# Antibody Fv substitutions against bacterial lumazine synthase

The target is a bacterial 6,7-dimethyl-8-ribityllumazine synthase.

Target sequence: MTKKRFAVVASRFNEEVTDRLLASCLKTLKAHGVAERSVKVVRVPGGFELPWTVAELARSKRYDAVVALGCVLRGSTPQNDHISRATVTHLQRISLDTRVPVVLGVITPNTWAQAVARTKGALDRGKEAAEAALAMAALKGAL

Starting Fv, with each chain numbered sequentially: VH: QVQLVQSGAEVKKPGASVKVSCKAFGYTLTDYDIHWVRQAPGQGLEWVGWIIPENDDKNYAQKFQGRVTMTRDTSISTAYMELSRLRSDDTAVYYCARNSYHSFGLDIWGQGTMVTVSS VL: DIQMTQSPSSVSASVGDRVTIACRASESVYKLLNWYQQRPGKAPQLLIYAADKLQSGVPSRFSGSGSGTDFTLTINSLQPEDFATYYCQQSVTDYETFGGGTKLEIK

Predicted complex (target, then binder):
Amino acid sequence: MTKKRFAVVASRFNEEVTDRLLASCLKTLKAHGVAERSVKVVRVPGGFELPWTVAELARSKRYDAVVALGCVLRGSTPQNDHISRATVTHLQRISLDTRVPVVLGVITPNTWAQAVARTKGALDRGKEAAEAALAMAALKGAL
Amino acid sequence: QVQLVQSGAEVKKPGASVKVSCKAFGYTLTDYDIHWVRQAPGQGLEWVGWIIPENDDKNYAQKFQGRVTMTRDTSISTAYMELSRLRSDDTAVYYCARNSYHSFGLDIWGQGTMVTVSS
Amino acid sequence: DIQMTQSPSSVSASVGDRVTIACRASESVYKLLNWYQQRPGKAPQLLIYAADKLQSGVPSRFSGSGSGTDFTLTINSLQPEDFATYYCQQSVTDYETFGGGTKLEIK
């Protein structure tokens, strides 16, 4: 059985939230048998830096899926809203262009309560991102 | 002024249940998580669990699974913790606390509710 | 569950001393580590959040450092009101945990 390799890129913007997303993502990968050495973790300053870094990792062809993790509070500034839309758009483009699955784990909550809720419990987006990465890596290998 | 005000001290017999209330003042209850933490006499802090008042999601420490229920009533800005099948080693001060702004630190604590379990 | 180990369990010191308290996590908690002070008969109070950020109203003689598994609370120039019990707490997982506490006593 071929072992899968993953990259996880996590923004430092709203780091308390993104650290929880990252921790949950990595724990979920480990729980599904992905060795720690099979996961590359990269930190970037903010959501604007996510697409470039994901593109470099995807183009390397070393990974079966790349996870992007971030948190941008919606409507806090016009700049944050523009960065959020640009980030999501370019992450999808990178996945299509490189043919490497890119998993969107960038949350855009309206409130801090919503941000916190997406880091734990039933709505844990870090866990969901890991599960999507596993599913997409498997799908890619079957196509 | 932001504060959490808890219900008064309780004395219970083994096997009974207790329900402690935690009323939020000065902020919107659904904007922050509520944690419950207990401290037996002369002992350290022990995390009991959390509730997310916004969506009623909750999680309990393993040792309390099946005996604790955390609820909230957002219409009166109040969170609750109920502990059933009480034992003498449940004697403790029970605190509610909320997360701090933009962090996961517990920045506002209630005054504590002493629950004494004795025959 | 992530286990949080504090050391020492107690320390004796004099007013004006510098004290360092350690907290070790059984696995990485990143910087999601909080410190609390509890004076006798009082509820705990948040001192430090996110490993090294000072809570509003906390004197600058308190500082935190570390990331991952090893963390330190430092109190410079102890004051009489600093004689209390100190707890660390991880906030990275759904099962949050406290350290066992460090009691700071007057020598």

All structures and binding effects described here are predicted by computation, and none has been measured.

## VL Y49H

VL Tyr49 is a framework residue with no consistent contact with the target. With histidine in its place, predicted binding is stronger, and this mutant becomes the working design.

VL His49 makes marginal contact with target Glu16, while the salt bridge between VL Lys53 and that glutamate disappears. A smaller, polar ring may sit more comfortably beside the carboxylate, but the contacts alone do not account for the gain.

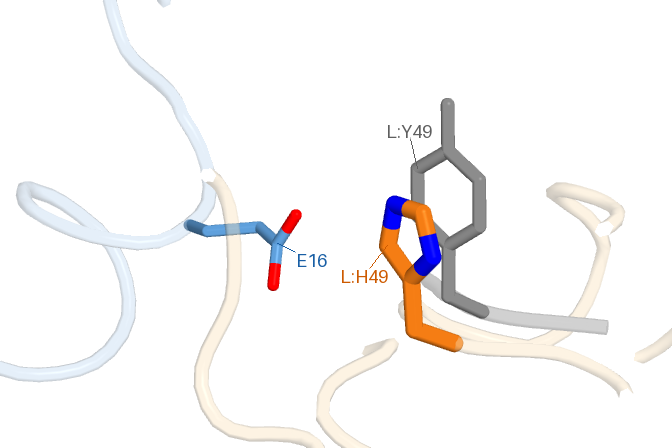
VL Y49H beside target Glu16, with the old side chain in gray, the new one in orange and the target in blue. The close-ups each come from a single predicted structure, whose polar contacts are dashed; the discussion ignores those that don't recur across predictions.

## VH H35E

VH His35, in CDR-H1, only grazes target Lys120. Predicted affinity falls sharply when it becomes glutamate, and the working design keeps the histidine.

VH Glu35 is just as peripheral to the lysine and forms no salt bridge with it, so the contacts leave the loss unexplained. This position usually lies partly buried near the junction of VH and VL, where an unpaired negative charge could be costly.

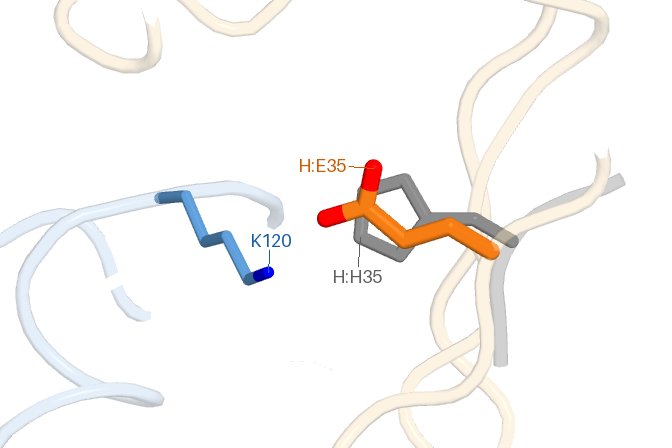
VH H35E, shown with target Lys120.

## VH D57N

In CDR-H2, VH Asp57 rests against target Gly121 and hydrogen bonds to the backbone of target Ala122. The asparagine mutant ranks lower than the working design and is set aside.

VH Asn57 loses the hydrogen bond and has only faint contact with target Lys120 and Ala122, although VH Ile52 gains packing against target Ala117. Aspartate and asparagine are nearly the same size, which suggests that this target loop prefers the carboxylate, a stronger acceptor for a backbone NH than the neutral amide.

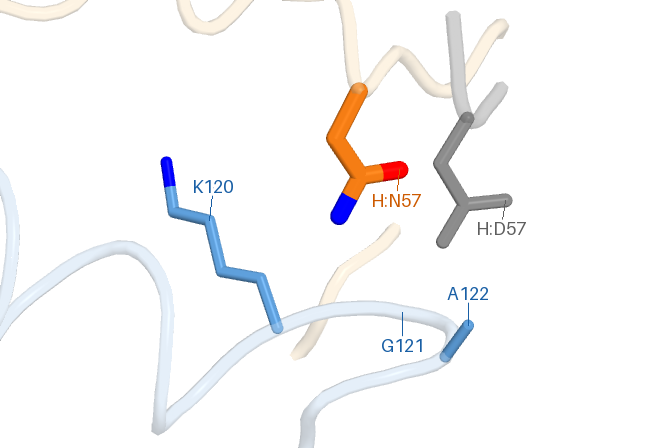
VH D57N next to target Lys120, Gly121 and Ala122.

## VL V92W

VL Val92, in CDR-L3, hydrogen bonds to target Arg20 through its backbone. Tryptophan at this position underperforms in silico by a wide margin, and valine is retained.

The mutant cannot be placed reliably on the target, so its contacts are unknown. One possibility is that the bulky indole does not fit where the loop approaches the target helix.

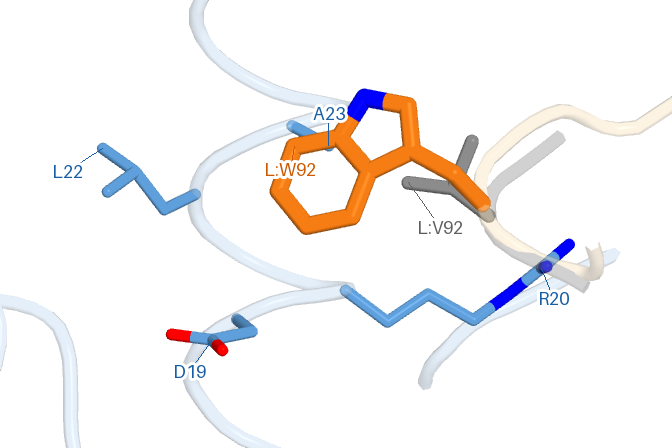
VL V92W superimposed on the working design's pose, with target Asp19, Arg20, Leu22 and Ala23.

## VL Y30K

VL Tyr30 of CDR-L1 lies across the helical target residues Asp19, Leu22 and Ala23. Substituting lysine leaves predicted binding essentially unchanged, and the working design stays as it is.

VL Lys30 covers the same residues, and a salt bridge appears between VL Glu96 and target Arg20. The methylene chain of lysine can probably stand in for the face of the ring, implying that this patch does not require an aromatic partner.

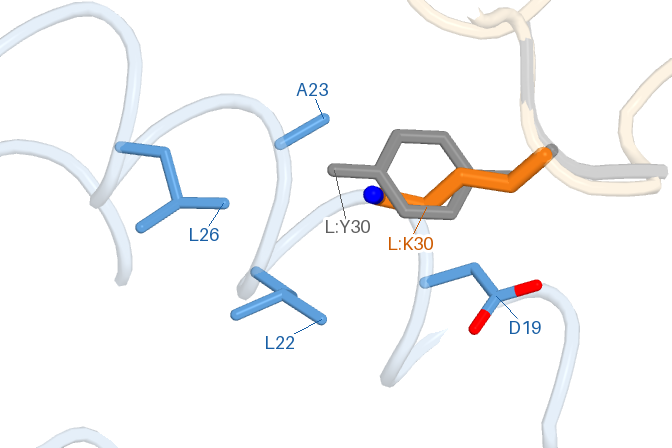
VL Y30K with target Asp19, Leu22, Ala23 and Leu26.

## VH D33L

VH Asp33, in CDR-H1, forms a salt bridge with target Lys120. Predicted binding is reduced with leucine here, so the substitution is not kept.

VH Leu33 packs against target Val116 and Lys120, and the lysine pairs with VL Glu96 instead. VH Ile52 exchanges its contact with target Lys120 for one with Ala117, and VH Asp57 no longer rests on target Gly121. Hydrophobic contact and a substitute ion pair apparently fail to make up for the original salt bridge and the packing around it.

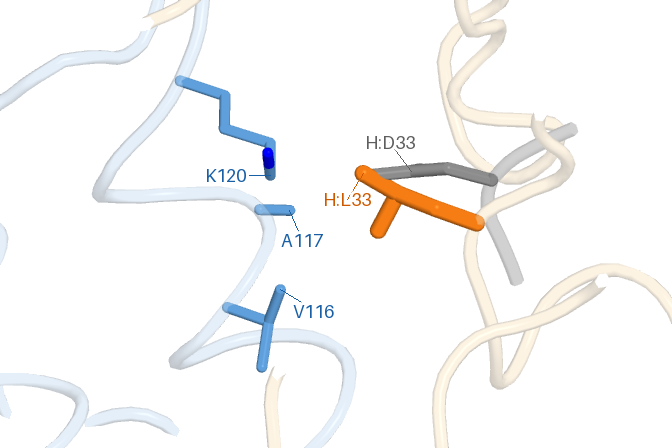
VH D33L among target Val116, Ala117 and Lys120.

## VH Y32S

VH Tyr32, also in CDR-H1, makes no lasting contact with the target. The serine mutant outperforms the working design in silico and replaces it, so VH Y32S is carried forward with VL Y49H.

VH Ser32 has at most a glancing contact with target Ala113, too little to explain the result. Removing a large ring may let the neighbouring binder loops settle more favorably against the target.

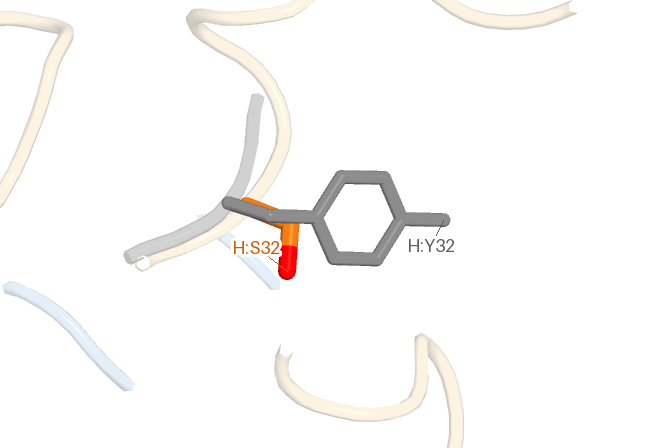
VH Y32S, with no target residue near enough to be drawn.

## VL V92Q

This substitution puts glutamine in place of VL Val92, the CDR-L3 residue whose backbone bonds to target Arg20. Predicted binding is weaker, and valine stays.

VL Gln92 packs against and hydrogen bonds to target Lys27, in place of its backbone bond to Arg20. VL Glu27 gains a salt bridge to the same lysine, VL Ser91 gains a hydrogen bond to target Arg20, and VL Tyr30 shifts from target Asp19 and Leu22 to Leu26. VH Phe104 also loses its backbone hydrogen bond to target Glu16. The new polar contacts seem to draw the binder along the helix at the expense of more useful ones. Together with the tryptophan result, this suggests that a compact side chain suits VL position 92.

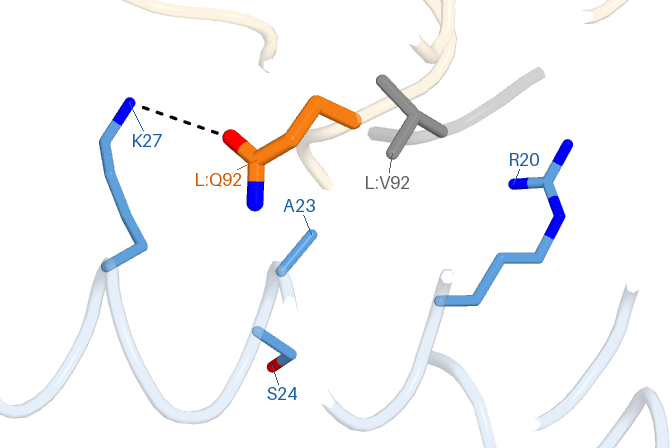
VL V92Q alongside target Arg20, Ala23, Ser24 and Lys27.

## VL Y30H

Histidine replaces VL Tyr30, which spans target Asp19, Leu22 and Ala23. Predicted affinity falls, and the working design retains tyrosine.

Of that patch, VL His30 reaches only Ala23. Target Glu16 loses its packing with VL Leu32 and VL Ala50 as well as its bond to the VH Phe104 backbone. New interactions form between the VH Tyr101 backbone and target Trp112, VL Lys53 and target Glu15, and VL Ser91 and target Arg20. Histidine is probably too short to cover the surface that tyrosine and lysine both reach, and the rearranged contacts do not appear to compensate.

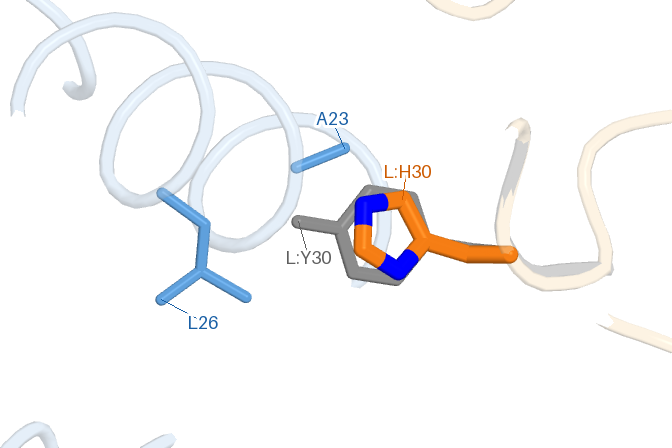
VL Y30H with target Ala23 and Leu26, the earlier binder superimposed on the mutant's pose.

## VL Y30W

Here the same VL tyrosine, lying over target Asp19, Leu22 and Ala23, becomes tryptophan. The mutant ranks lower than the working design and is dropped.

VL Trp30 keeps target Leu22 and Ala23 and adds Leu26, but leaves Asp19. Tyrosine and lysine both contact Asp19, whereas histidine and tryptophan do not. Covering that end of the patch may therefore matter more than adding hydrophobic area.

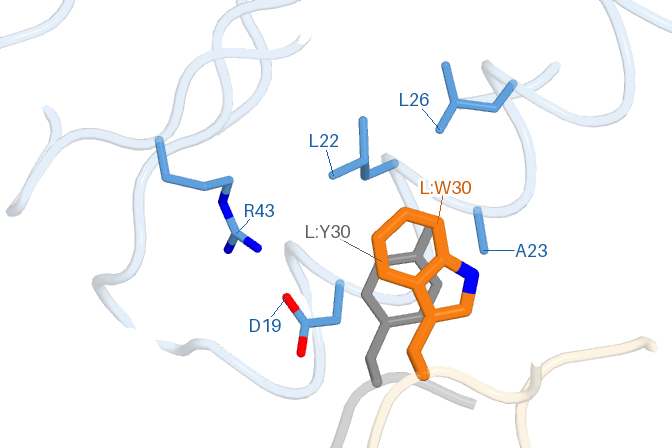
VL Y30W with target Asp19, Leu22, Ala23, Leu26 and Arg43.

## VH Y101D

VH Tyr101, in CDR-H3, brushes target Trp112. Predicted affinity rises on changing it to aspartate, and the substitution joins VH Y32S and VL Y49H in the working design.

VH Asp101 touches the tryptophan just as lightly, so direct contacts offer no explanation. A small, charged residue may favor the bound shape of the loop, or suit a position where a large ring has little to pack against.

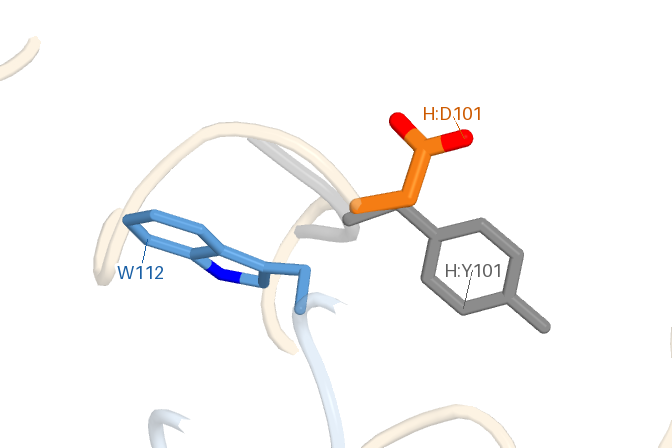
VH Y101D near target Trp112.

## VL L32N

VL Leu32, in CDR-L1, sits against target Glu16, Asp19 and Arg20. The asparagine mutant ranks about level with the working design and is not adopted.

VL Asn32 packs only against target Glu16 and adds a hydrogen bond to its backbone. Target Arg20 gains a salt bridge with VL Glu96 but loses its bond to the VL Val92 backbone. The polar gains plausibly offset the losses, with a side chain of similar size filling the space.

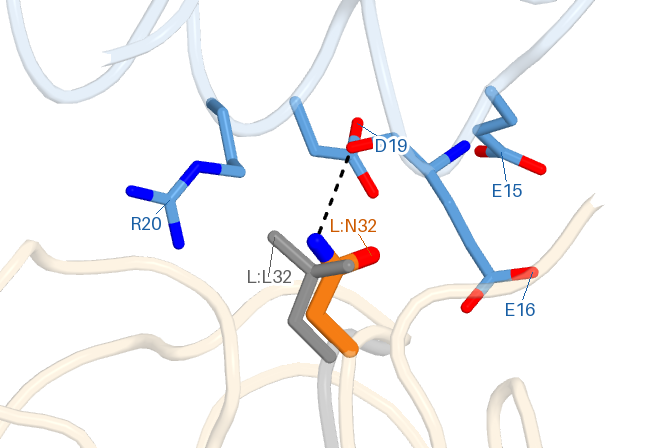
VL L32N beside target Glu15, Glu16, Asp19 and Arg20.

## VL L32F

Phenylalanine takes the place of VL Leu32 at its contact with target Glu16, Asp19 and Arg20. Predicted binding is much weaker, and leucine remains.

VL Phe32 keeps target Asp19 and Arg20 but trades Glu16 for Ala23. VL Tyr30 comes away from target Asp19 and Leu22, and VH Phe104 from target Val17. Contacts are gained between VH Trp50 and target Gly121, VH His102 and target Trp112, and VL His49 and target Glu16. Since leucine and asparagine are both accommodated, the likely problem is bulk, with the ring disturbing the fit of its neighbours on the helix.

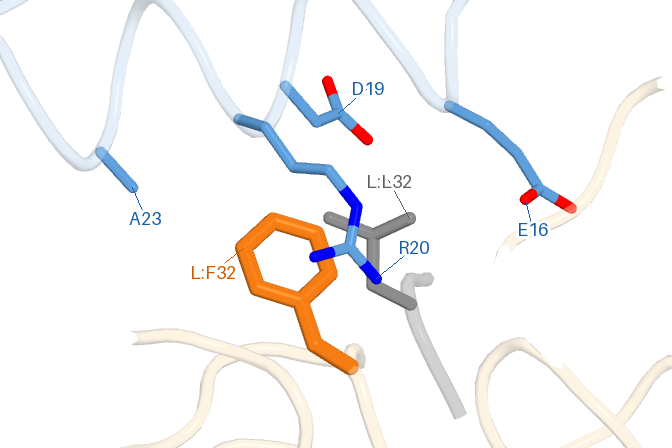
VL L32F with target Glu16, Asp19, Arg20 and Ala23.

## VH F104W

VH Phe104 of CDR-H3 nestles between two target helices, contacting Glu16, Val17 and Arg20 on one and Trp112 and Val116 on the other, while its backbone hydrogen bonds to Glu16. The tryptophan mutant underperforms in silico and is not carried forward.

VH Trp104 keeps that bond, adds another to the backbone of target Glu16, and extends to target Thr119 and Lys120. It still meets target Glu16, Arg20 and Val116 but gives up Val17 and Trp112. VH Ile52 also leaves target Ala117, and the VH Ser103 backbone loses its bond to target Trp112. The pocket appears better matched to a phenyl ring, with the larger indole sacrificing hydrophobic contacts in order to fit.

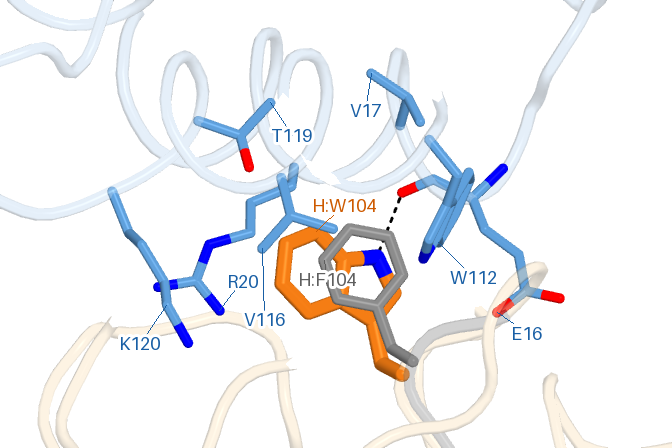
VH F104W surrounded by target Glu16, Val17, Arg20, Trp112, Val116, Thr119 and Lys120.

## VL T93S

VL Thr93, in CDR-L3, makes a backbone hydrogen bond to target Arg20. Predicted binding is about the same with serine, and the working design keeps threonine.

VL Ser93 preserves the bond. Because the interaction uses the main chain, the threonine methyl group probably contributes little.

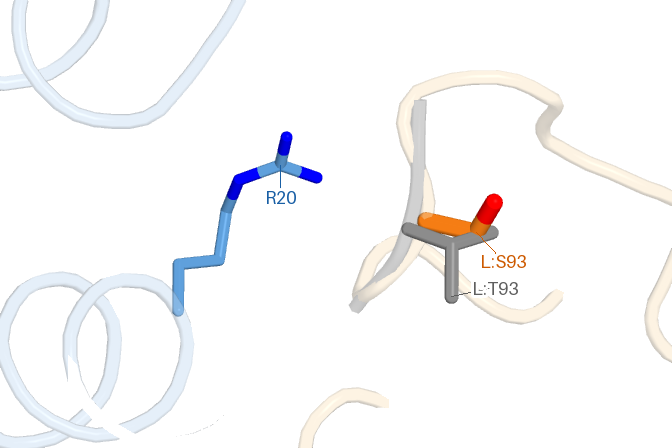
VL T93S and target Arg20.

## The final design and the target's preferences

The best design overall combines VH Y32S/Y101D with VL Y49H. Its predicted binding is far stronger than that of the starting Fv, and its interface is modelled with confidence.

Final Fv: VH: QVQLVQSGAEVKKPGASVKVSCKAFGYTLTDSDIHWVRQAPGQGLEWVGWIIPENDDKNYAQKFQGRVTMTRDTSISTAYMELSRLRSDDTAVYYCARNSDHSFGLDIWGQGTMVTVSS VL: DIQMTQSPSSVSASVGDRVTIACRASESVYKLLNWYQQRPGKAPQLLIHAADKLQSGVPSRFSGSGSGTDFTLTINSLQPEDFATYYCQQSVTDYETFGGGTKLEIK

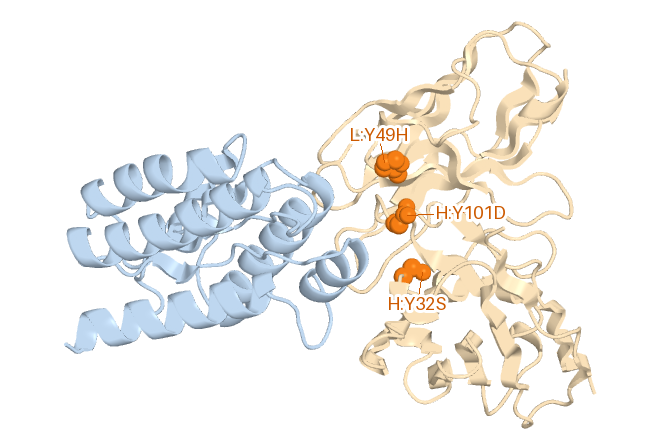
The whole final complex, with the target in pale blue, the binder in pale orange and the side chains of VH Y32S/Y101D and VL Y49H as orange spheres.

The predictions favor a binder that meets the target's basic residues with well-placed acids and backbone groups. Target Arg20 is held by a salt bridge from VL Asp94 and by the backbones of VL Ser91, Val92 and Thr93. VL Asp94 also bonds to the backbone of target Gly121 and lies near the like-charged target Asp124, a possible cost that no mutant tests. Target Lys120 pairs with VH Asp33 and is flanked by VH Trp50 and Ile52, while the backbone of target Ala122 is better served by aspartate than asparagine at VH position 57.

On the helices, the predictions favor matched size and reach: phenylalanine at VH 104, a medium side chain such as leucine or asparagine at VL 32, and compact valine at VL 92. At VL 30, tyrosine or lysine covers target Asp19, Leu22 and Ala23, and at VL 93 threonine and serine serve about equally. The predicted gains all come from replacing tyrosines that have little or no target contact with smaller polar residues, for reasons the contacts do not settle.

The largest predicted penalties follow bulky aromatics at VL 32 or VL 92 and glutamate at VH 35. The predictions also argue against removing the acids at VH 33 and VH 57, and against adding new contacts at the expense of the existing fit around target Glu16, Val17 and Asp19.